# Mutating a nanobody against a Halobacteriovoraceae peptidase-domain protein

The target is a peptidase S24/S26A/S26B/S26C domain-containing protein from a Halobacteriovoraceae bacterium.

Target sequence: MKITKEEFNKIKSNFKKPRQVKILTGSMDPFIKAGDRVTIRPFNSEDLKEFDTIVFWQDDKLICHFLYKKEVRSDSLVYHTKGLNSKELDSPVNEEQILGVVTAPTLPSWKKFLMRFIF

Starting nanobody, numbered sequentially along the chain: QVQLQESGGGLVQAGGSLRLSCAVSGSSVSFFDVDWYRQAPGKQRELVASLSVLGGTKYADSVKGRFTITRDNAKNTVYLQMNSLKPEDTAVYYCHADDVFNPNPDEPRDYWGQGTQVTVSS

Folding the sequences together gives this model.
Amino acid sequence: MKITKEEFNKIKSNFKKPRQVKILTGSMDPFIKAGDRVTIRPFNSEDLKEFDTIVFWQDDKLICHFLYKKEVRSDSLVYHTKGLNSKELDSPVNEEQILGVVTAPTLPSWKKFLMRFIF
Amino acid sequence: QVQLQESGGGLVQAGGSLRLSCAVSGSSVSFFDVDWYRQAPGKQRELVASLSVLGGTKYADSVKGRFTITRDNAKNTVYLQMNSLKPEDTAVYYCHADDVFNPNPDEPRDYWGQGTQVTVSS
Repeated sequence: MKITKEEFNKIKSNFKKPRQVKILTGSMDPFIKAGDRVTIRPFNSEDLKEFDTIVFWQDDKLICHFLYKKEVRSDSLVYHTKGLNSKELDSPVNEEQILGVVTAPTLPSWKKFLMRFIF
Repeated sequence: QVQLQESGGGLVQAGGSLRLSCAVSGSSVSFFDVDWYRQAPGKQRELVASLSVLGGTKYADSVKGRFTITRDNAKNTVYLQMNSLKPEDTAVYYCHADDVFNPNPDEPRDYWGQGTQVTVSS
């Protein structure tokens, strides 16, 4: 099932307040299991931190993965993301592709610390 | 105002197929989590299939491999393709939508259709 860039832009422009969305994939299992509802808030160009969970548009779909790292390229930020169960990083993500940030569930600080050594 | 209208129910012999439609008006179907539920007489309503705004799908074990939920954005419609139908699939089927990205927080998020009867004869 595909979401075009035009459809994504409409979703993003309408997304003004925190919402619960259903996750039906397993790329973040067991942190987020298929069938879970997560709360996401709109992204407003805030400073994101390592292992925040973000929702972004890529390859005609919405993806919910961890922020692995940020990279400064010339005059802009590029975001590198990865699913908990993915072997490889996602293609780089630009700011305009970011829909929102997961605010529930969140990893506790000790797990974020461990992720730096395991992930 | 968001409205859901189911169609495509009817009488079919066991082993047959039906395609249910859930036509959405008043908003884009791409903003919704959409579920199909069914309720047989004397039983509780049960989830049959789910489709997330994030693109994933989930099915009840009793229909997995036989039923398929899909979305057609051009027609603003969600479908439930039901194959290899059994008498135990006989129920009223309901479309449910959660308008995930509605910009007006004072409007209802949850919408239900009125249901469509599916009857599978042996």

All structures and binding effects here are computed rather than measured, and may be mistaken.

## L54Y and R109N

Each mutant is compared with the template, the best design so far, initially the starting nanobody. The binder's L54, in CDR2, rests against target V21, I23 and L62. Its R109, in CDR3, hydrogen-bonds to the backbone of target Q20 but lies near the like-charged target R37. How do L54Y and R109N affect recognition of the target?

Predicted recognition suffers, and the template stays. The mutant has no reliable docked position. Tyrosine may be too bulky for the hydrophobic patch, or asparagine too short to reach Q20; the pair cannot separate these possibilities.

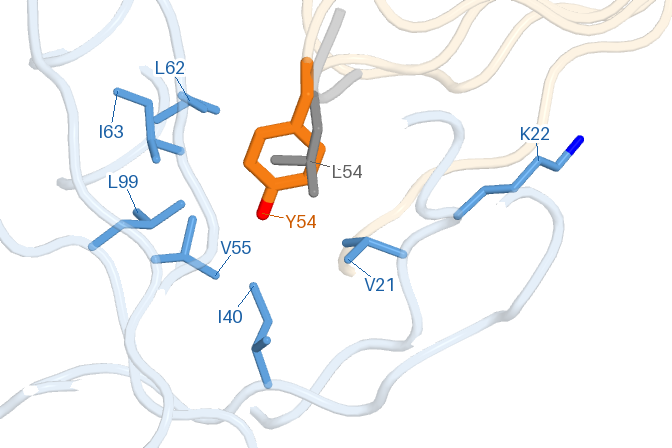
L54Y overlaid on the template's pose near target V21, V55 and L62, with the old side chain gray, the new one orange and target residues blue. These views use one predicted model apiece and draw its polar contacts as dashes; only those that persist from model to model count as bonds in the text.

## S52Y and V53M

In the binder's CDR2, S52 hydrogen-bonds to the backbone of target K22 and lies against K22 and L24. V53 only grazes target I3, V21 and L62. Would a mutant with S52Y and V53M outcompete the template?

No, it is predicted to lose, and it is set aside. Its placement on the target is uncertain. A serine so close to the target backbone may leave no room for a ring, although the methionine could also be responsible.

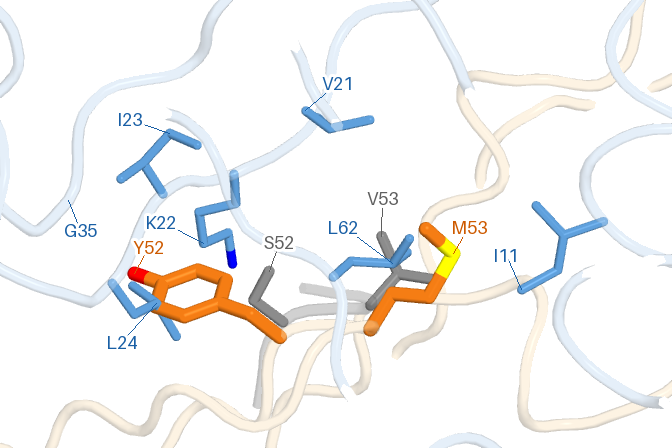
S52Y and V53M overlaid on the template's pose near target V21, K22, L24 and L62.

## D33L and R109K

The binder's D33, in CDR1, hydrogen-bonds to the backbone of target K22, while R109 does the same with target Q20. Do D33L and R109K bring about stronger binding?

No, modelled binding weakens, so neither is kept. No dependable complex emerges. Leucine's side chain cannot hydrogen-bond, and lysine keeps arginine's charge without its geometry, so either mutation might loosen the hold on this target strand.

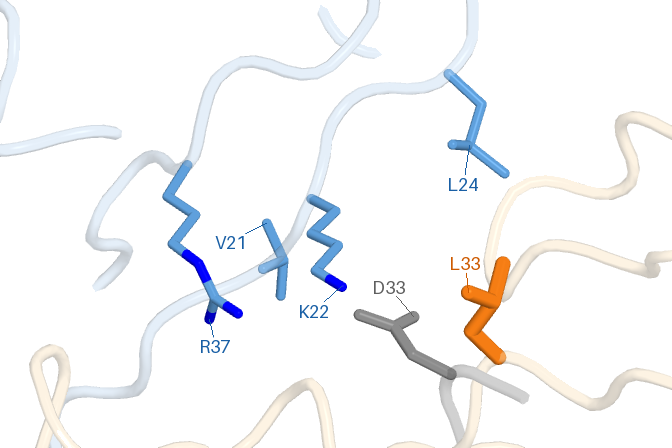
D33L near target V21, K22, L24 and R37.

## P103F

The binder's P103, in CDR3, sits against N14 on a target helix. What should we expect P103F to do to binding strength?

It is expected to weaken binding, and proline stays. The mutant cannot be placed with confidence. Proline restricts the backbone, so it may help shape the loop in a way that phenylalanine cannot.

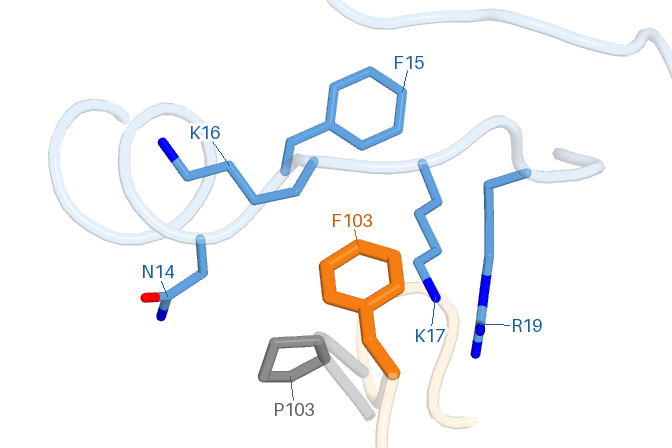
P103F near target N14, F15 and K17.

## S50E

The binder's S50, in CDR2, makes only glancing contact with target K22 and L24. After S50E, how well does the nanobody bind?

Better than before, by prediction, and this mutant becomes the template. E50 forms a salt bridge with K22 and packs against L24. Elsewhere, binder D33 now packs against K22, while binder R109 comes near the like-charged target R19. Glutamate probably helps by reaching a positive charge that serine could neither reach well nor complement.

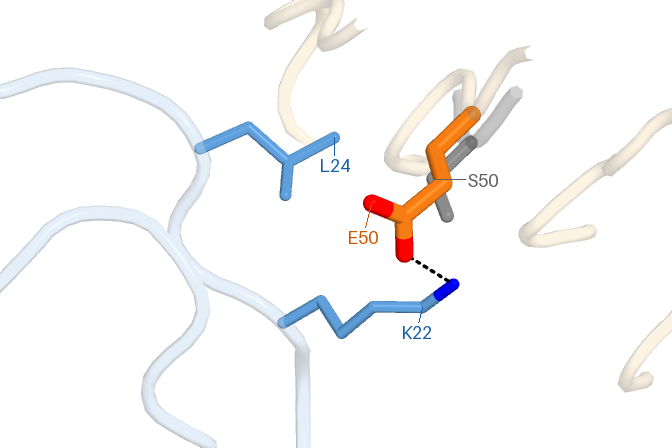
S50E beside target K22 and L24.

## D33K and L54I

In the new template, binder D33 lies against target K22, and binder L54 against target V21 and L62. What effect do D33K and L54I have on affinity?

Predicted affinity falls sharply, and both are dropped. There is no trustworthy pose to inspect. Lysine would put a positive charge beside K22, and isoleucine branches closer to the backbone than leucine does. Either could disturb the fit.

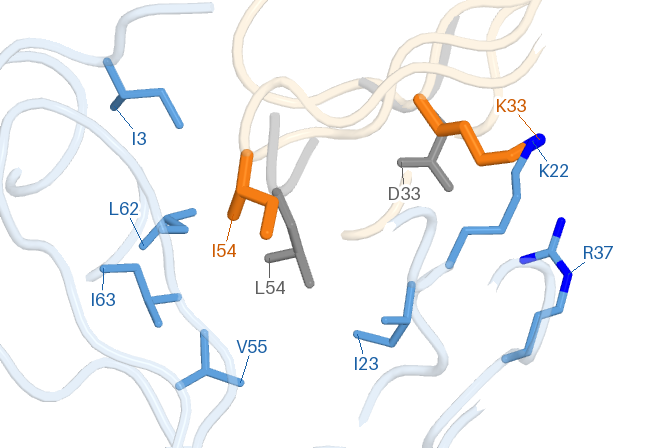
D33K and L54I overlaid on the template's pose near target K22, R37 and L62.

## N102W

The binder's N102, in CDR3, uses its backbone to hydrogen-bond with target R19. How does N102W affect recognition?

Recognition is predicted to suffer, so the template is unchanged. W102 keeps the same backbone bond, as a bond made by the main chain often allows. The contacts do not explain the loss.

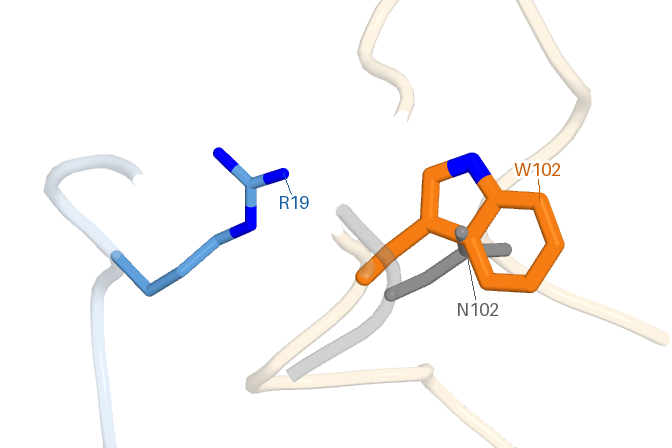
N102W beside target R19.

## D35Y

The binder's D35, in CDR1, forms a salt bridge with target K22. Would the D35Y mutant outcompete the template?

No, it is predicted to lose by a wide margin, and aspartate stays. The mutant finds no convincing position on the target. Tyrosine removes the negative charge and adds a large ring, and both changes probably hurt where the binder's acids gather around K22.

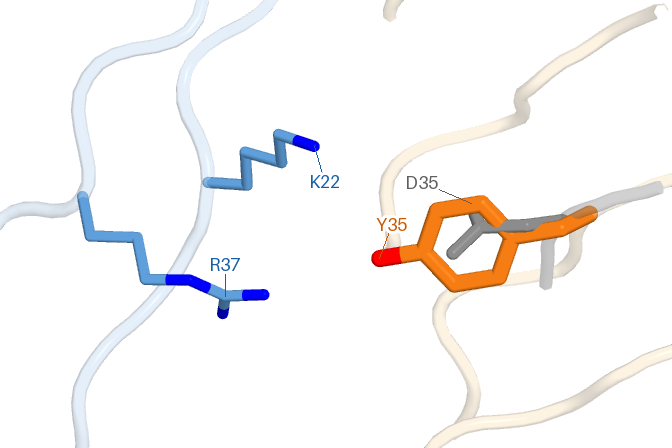
D35Y near target K22 and R37.

## D33R

The binder's D33 packs against target K22, with target R37 nearby. Does D33R alone bring about stronger binding?

No, computed binding weakens greatly, and the mutation is discarded. The docking is again unreliable. This mutant shows that replacing D33 can be costly by itself. The likely reason is that a small acid suits these positive surroundings, whereas arginine brings bulk and repulsion.

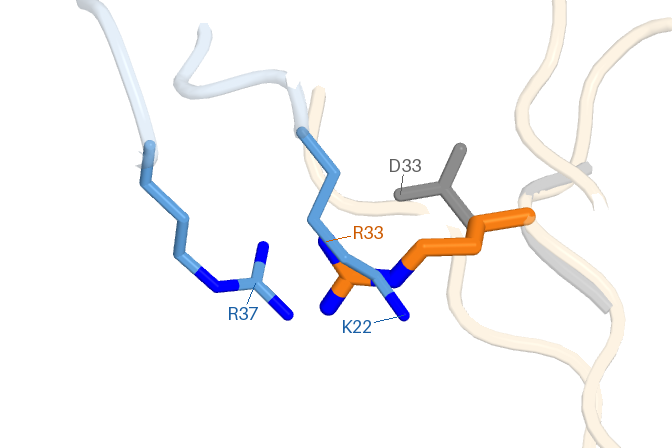
D33R overlaid on the template's pose near target K22 and R37.

## F101Y

The binder's F101, in CDR3, nestles against target I11, F15 and I40. What would you expect F101Y to do to binding strength?

It is predicted to weaken binding, so phenylalanine remains. Y101 still meets I11 and F15 but loses I40. The only chemical difference is a hydroxyl, which probably fits poorly among these nonpolar side chains and shifts the ring.

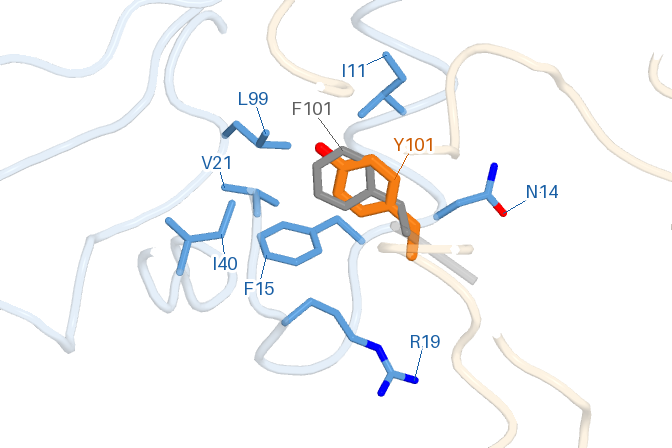
F101Y among target I11, F15, I40 and L99.

## F31I and E50D

The binder's F31, in CDR1, lies on K10 and I11 of the target helix. Binder E50 pairs with target K22 and packs against L24. After F31I and E50D, how well does the nanobody bind?

Far less well, according to the prediction, and the template stands. No clear binding pose remains. Isoleucine lacks the flat ring that covers the helix, and aspartate keeps the charge but has less reach. Both look like conservative mutations, yet together they are poorly tolerated.

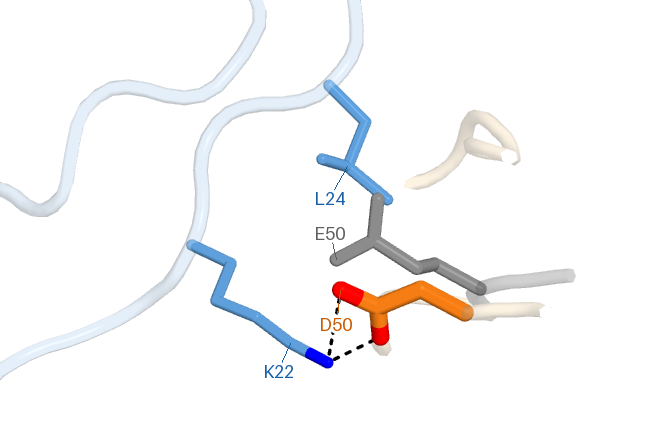
E50D beside target K22 and L24.

## F31M and D33F

The binder's F31 rests on target K10 and I11, and its D33 on target K22. What effect do F31M and D33F have on affinity?

Modelled affinity drops steeply, and neither is carried forward. The mutant's orientation is uncertain. Losing the acid at 33 would fit the earlier results there, but flexible methionine may also be a poor substitute for the ring at 31.

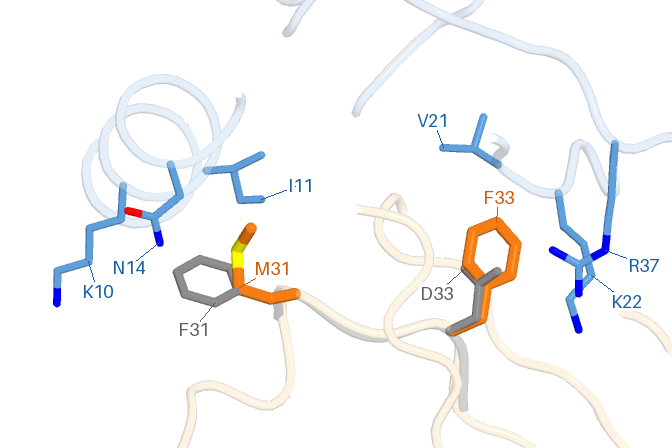
F31M and D33F overlaid on the template's pose near target K10, I11 and K22.

## L54Y

The binder's L54 contacts target V21 and L62. How does L54Y affect recognition on its own, in the template carrying E50?

Predicted recognition suffers badly, and leucine stays. The mutant does not dock convincingly. With R109 untouched, this loss belongs to the tyrosine, suggesting that the hydrophobic patch does not accommodate its large, polar-tipped ring.

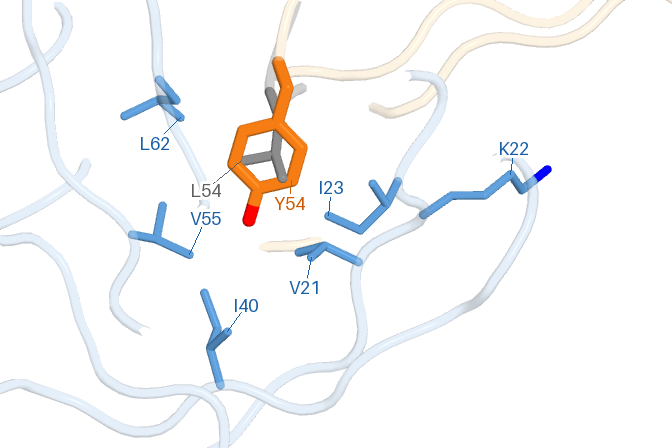
L54Y near target V21, I23, V55 and L62.

## L51M and V53L

In the binder's CDR2, L51 packs against target M1, while V53 just brushes target I3 and L62. Would a mutant with L51M and V53L outcompete the template?

Yes, it is predicted to win by a wide margin, and it becomes the template. L53 takes over the contact with M1, while M51 lightly touches target L24. Binder L54 gains packing against target I23. At target E7, binder S30 gains a hydrogen bond and F31 gains packing, while binder N73 loses its hydrogen bond. These scattered changes suggest that the interface settles into a better fit, though neither mutation can be credited alone.

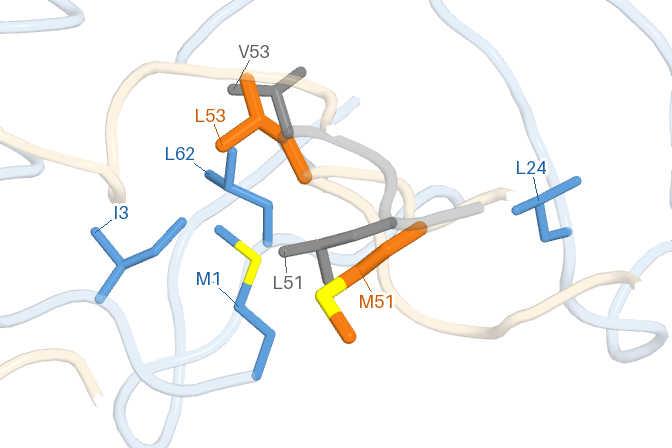
L51M and V53L near target M1, I3, L24 and L62.

## D33I and L54I

Binder D33 still lies against target K22, and binder L54 now contacts target V21, I23, V55 and L62. Do D33I and L54I bring about stronger binding?

No, predicted binding is much weaker, and the template is retained. No credible pose is found. Isoleucine removes the charge at 33 and alters a seemingly close fit at 54. Because L54I appears only alongside mutations of D33, its own cost is unknown.

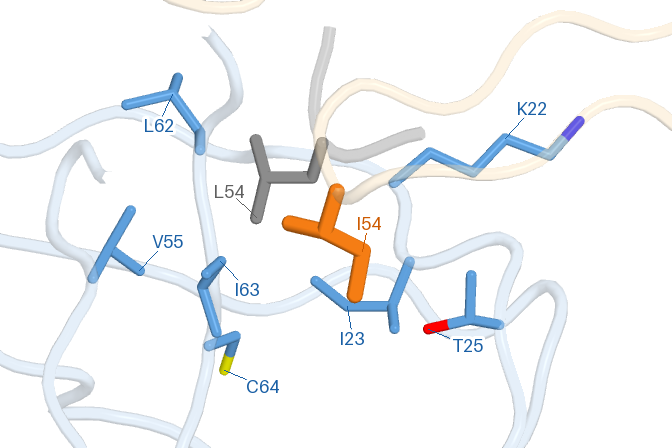
L54I near target I23, V55 and L62.

## K58M and N102Y

The binder's K58, in CDR2, packs against target L24, and the backbone of its N102 hydrogen-bonds to target R19. What should we expect K58M and N102Y to do to binding strength?

They are expected to strengthen it, and both are kept. M58 holds L24 and also reaches target A34 and G35, while Y102 preserves the backbone bond. Binder F101 gains a backbone hydrogen bond to R19, and binder P105 packs against target K17 and R19. Binder L53 loses its packing on target M1, and binder R109 moves clear of R19's like charge. Uncharged methionine plausibly suits the nonpolar surface around L24, but the gain cannot be divided between the mutations.

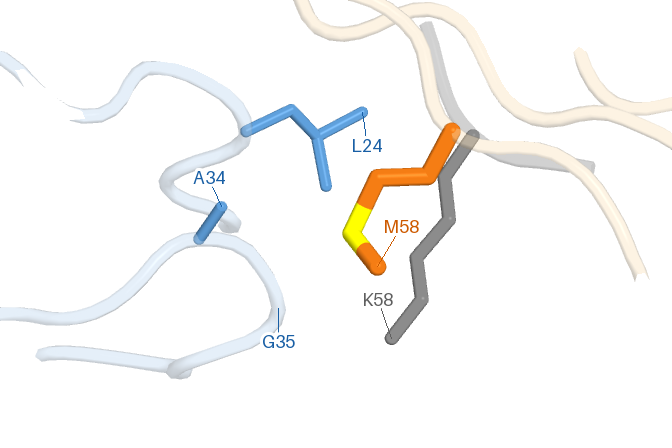
K58M beside target L24, A34 and G35.

## The resulting design

The best design carries S50E, L51M, V53L, K58M and N102Y. It is predicted to bind far better than the starting nanobody, with a confidently modelled interface.

Final sequence: QVQLQESGGGLVQAGGSLRLSCAVSGSSVSFFDVDWYRQAPGKQRELVAEMSLLGGTMYADSVKGRFTITRDNAKNTVYLQMNSLKPEDTAVYYCHADDVFYPNPDEPRDYWGQGTQVTVSS

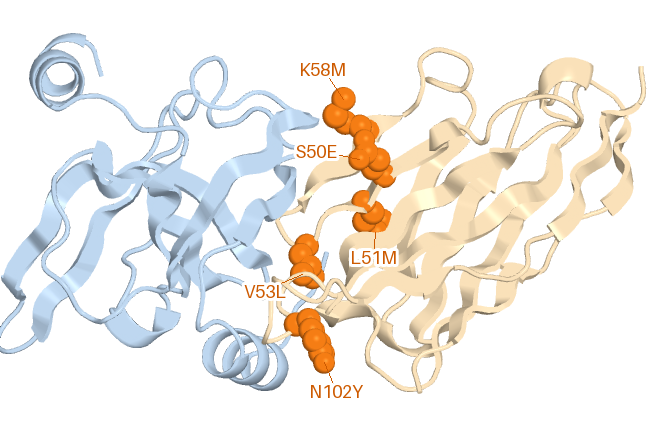
The final complex, with the target pale blue, the binder pale orange and the side chains that differ from the start as orange spheres.

## What this target wants from a binder

The predictions favor acidic side chains around target K22. Binder D35 and E50 form salt bridges with it, D33 packs alongside, and small S52 hydrogen-bonds to its backbone.

They also favor well-fitted nonpolar side chains. Binder L54 covers target V21, I23, V55 and L62, while F101 sits among target I11, F15, V21, I40 and L99. Binder F31 lies along the target helix at E7, K10 and I11, with P103 against N14. In the final model, binder M51 meets target M1, and M58 covers target L24, A34 and G35. Support for M51 with L53, and for M58 with Y102, comes only as pairs.

Hydrogen bonds complete the modelled interface. The binder's backbone at 100 to 102 engages target R19, binder S28 and S30 engage target E7, and binder S30, R71 and N73 engage the backbone of target K2.

The predictions argue against arginine at binder position 33, tyrosine at 35, 54 or 101, tryptophan at 102 and phenylalanine at 103. Every other replacement of D33, and those of F31, S52 and R109, also fares worse, as does E50D, but only in paired mutants that leave the individual costs uncertain.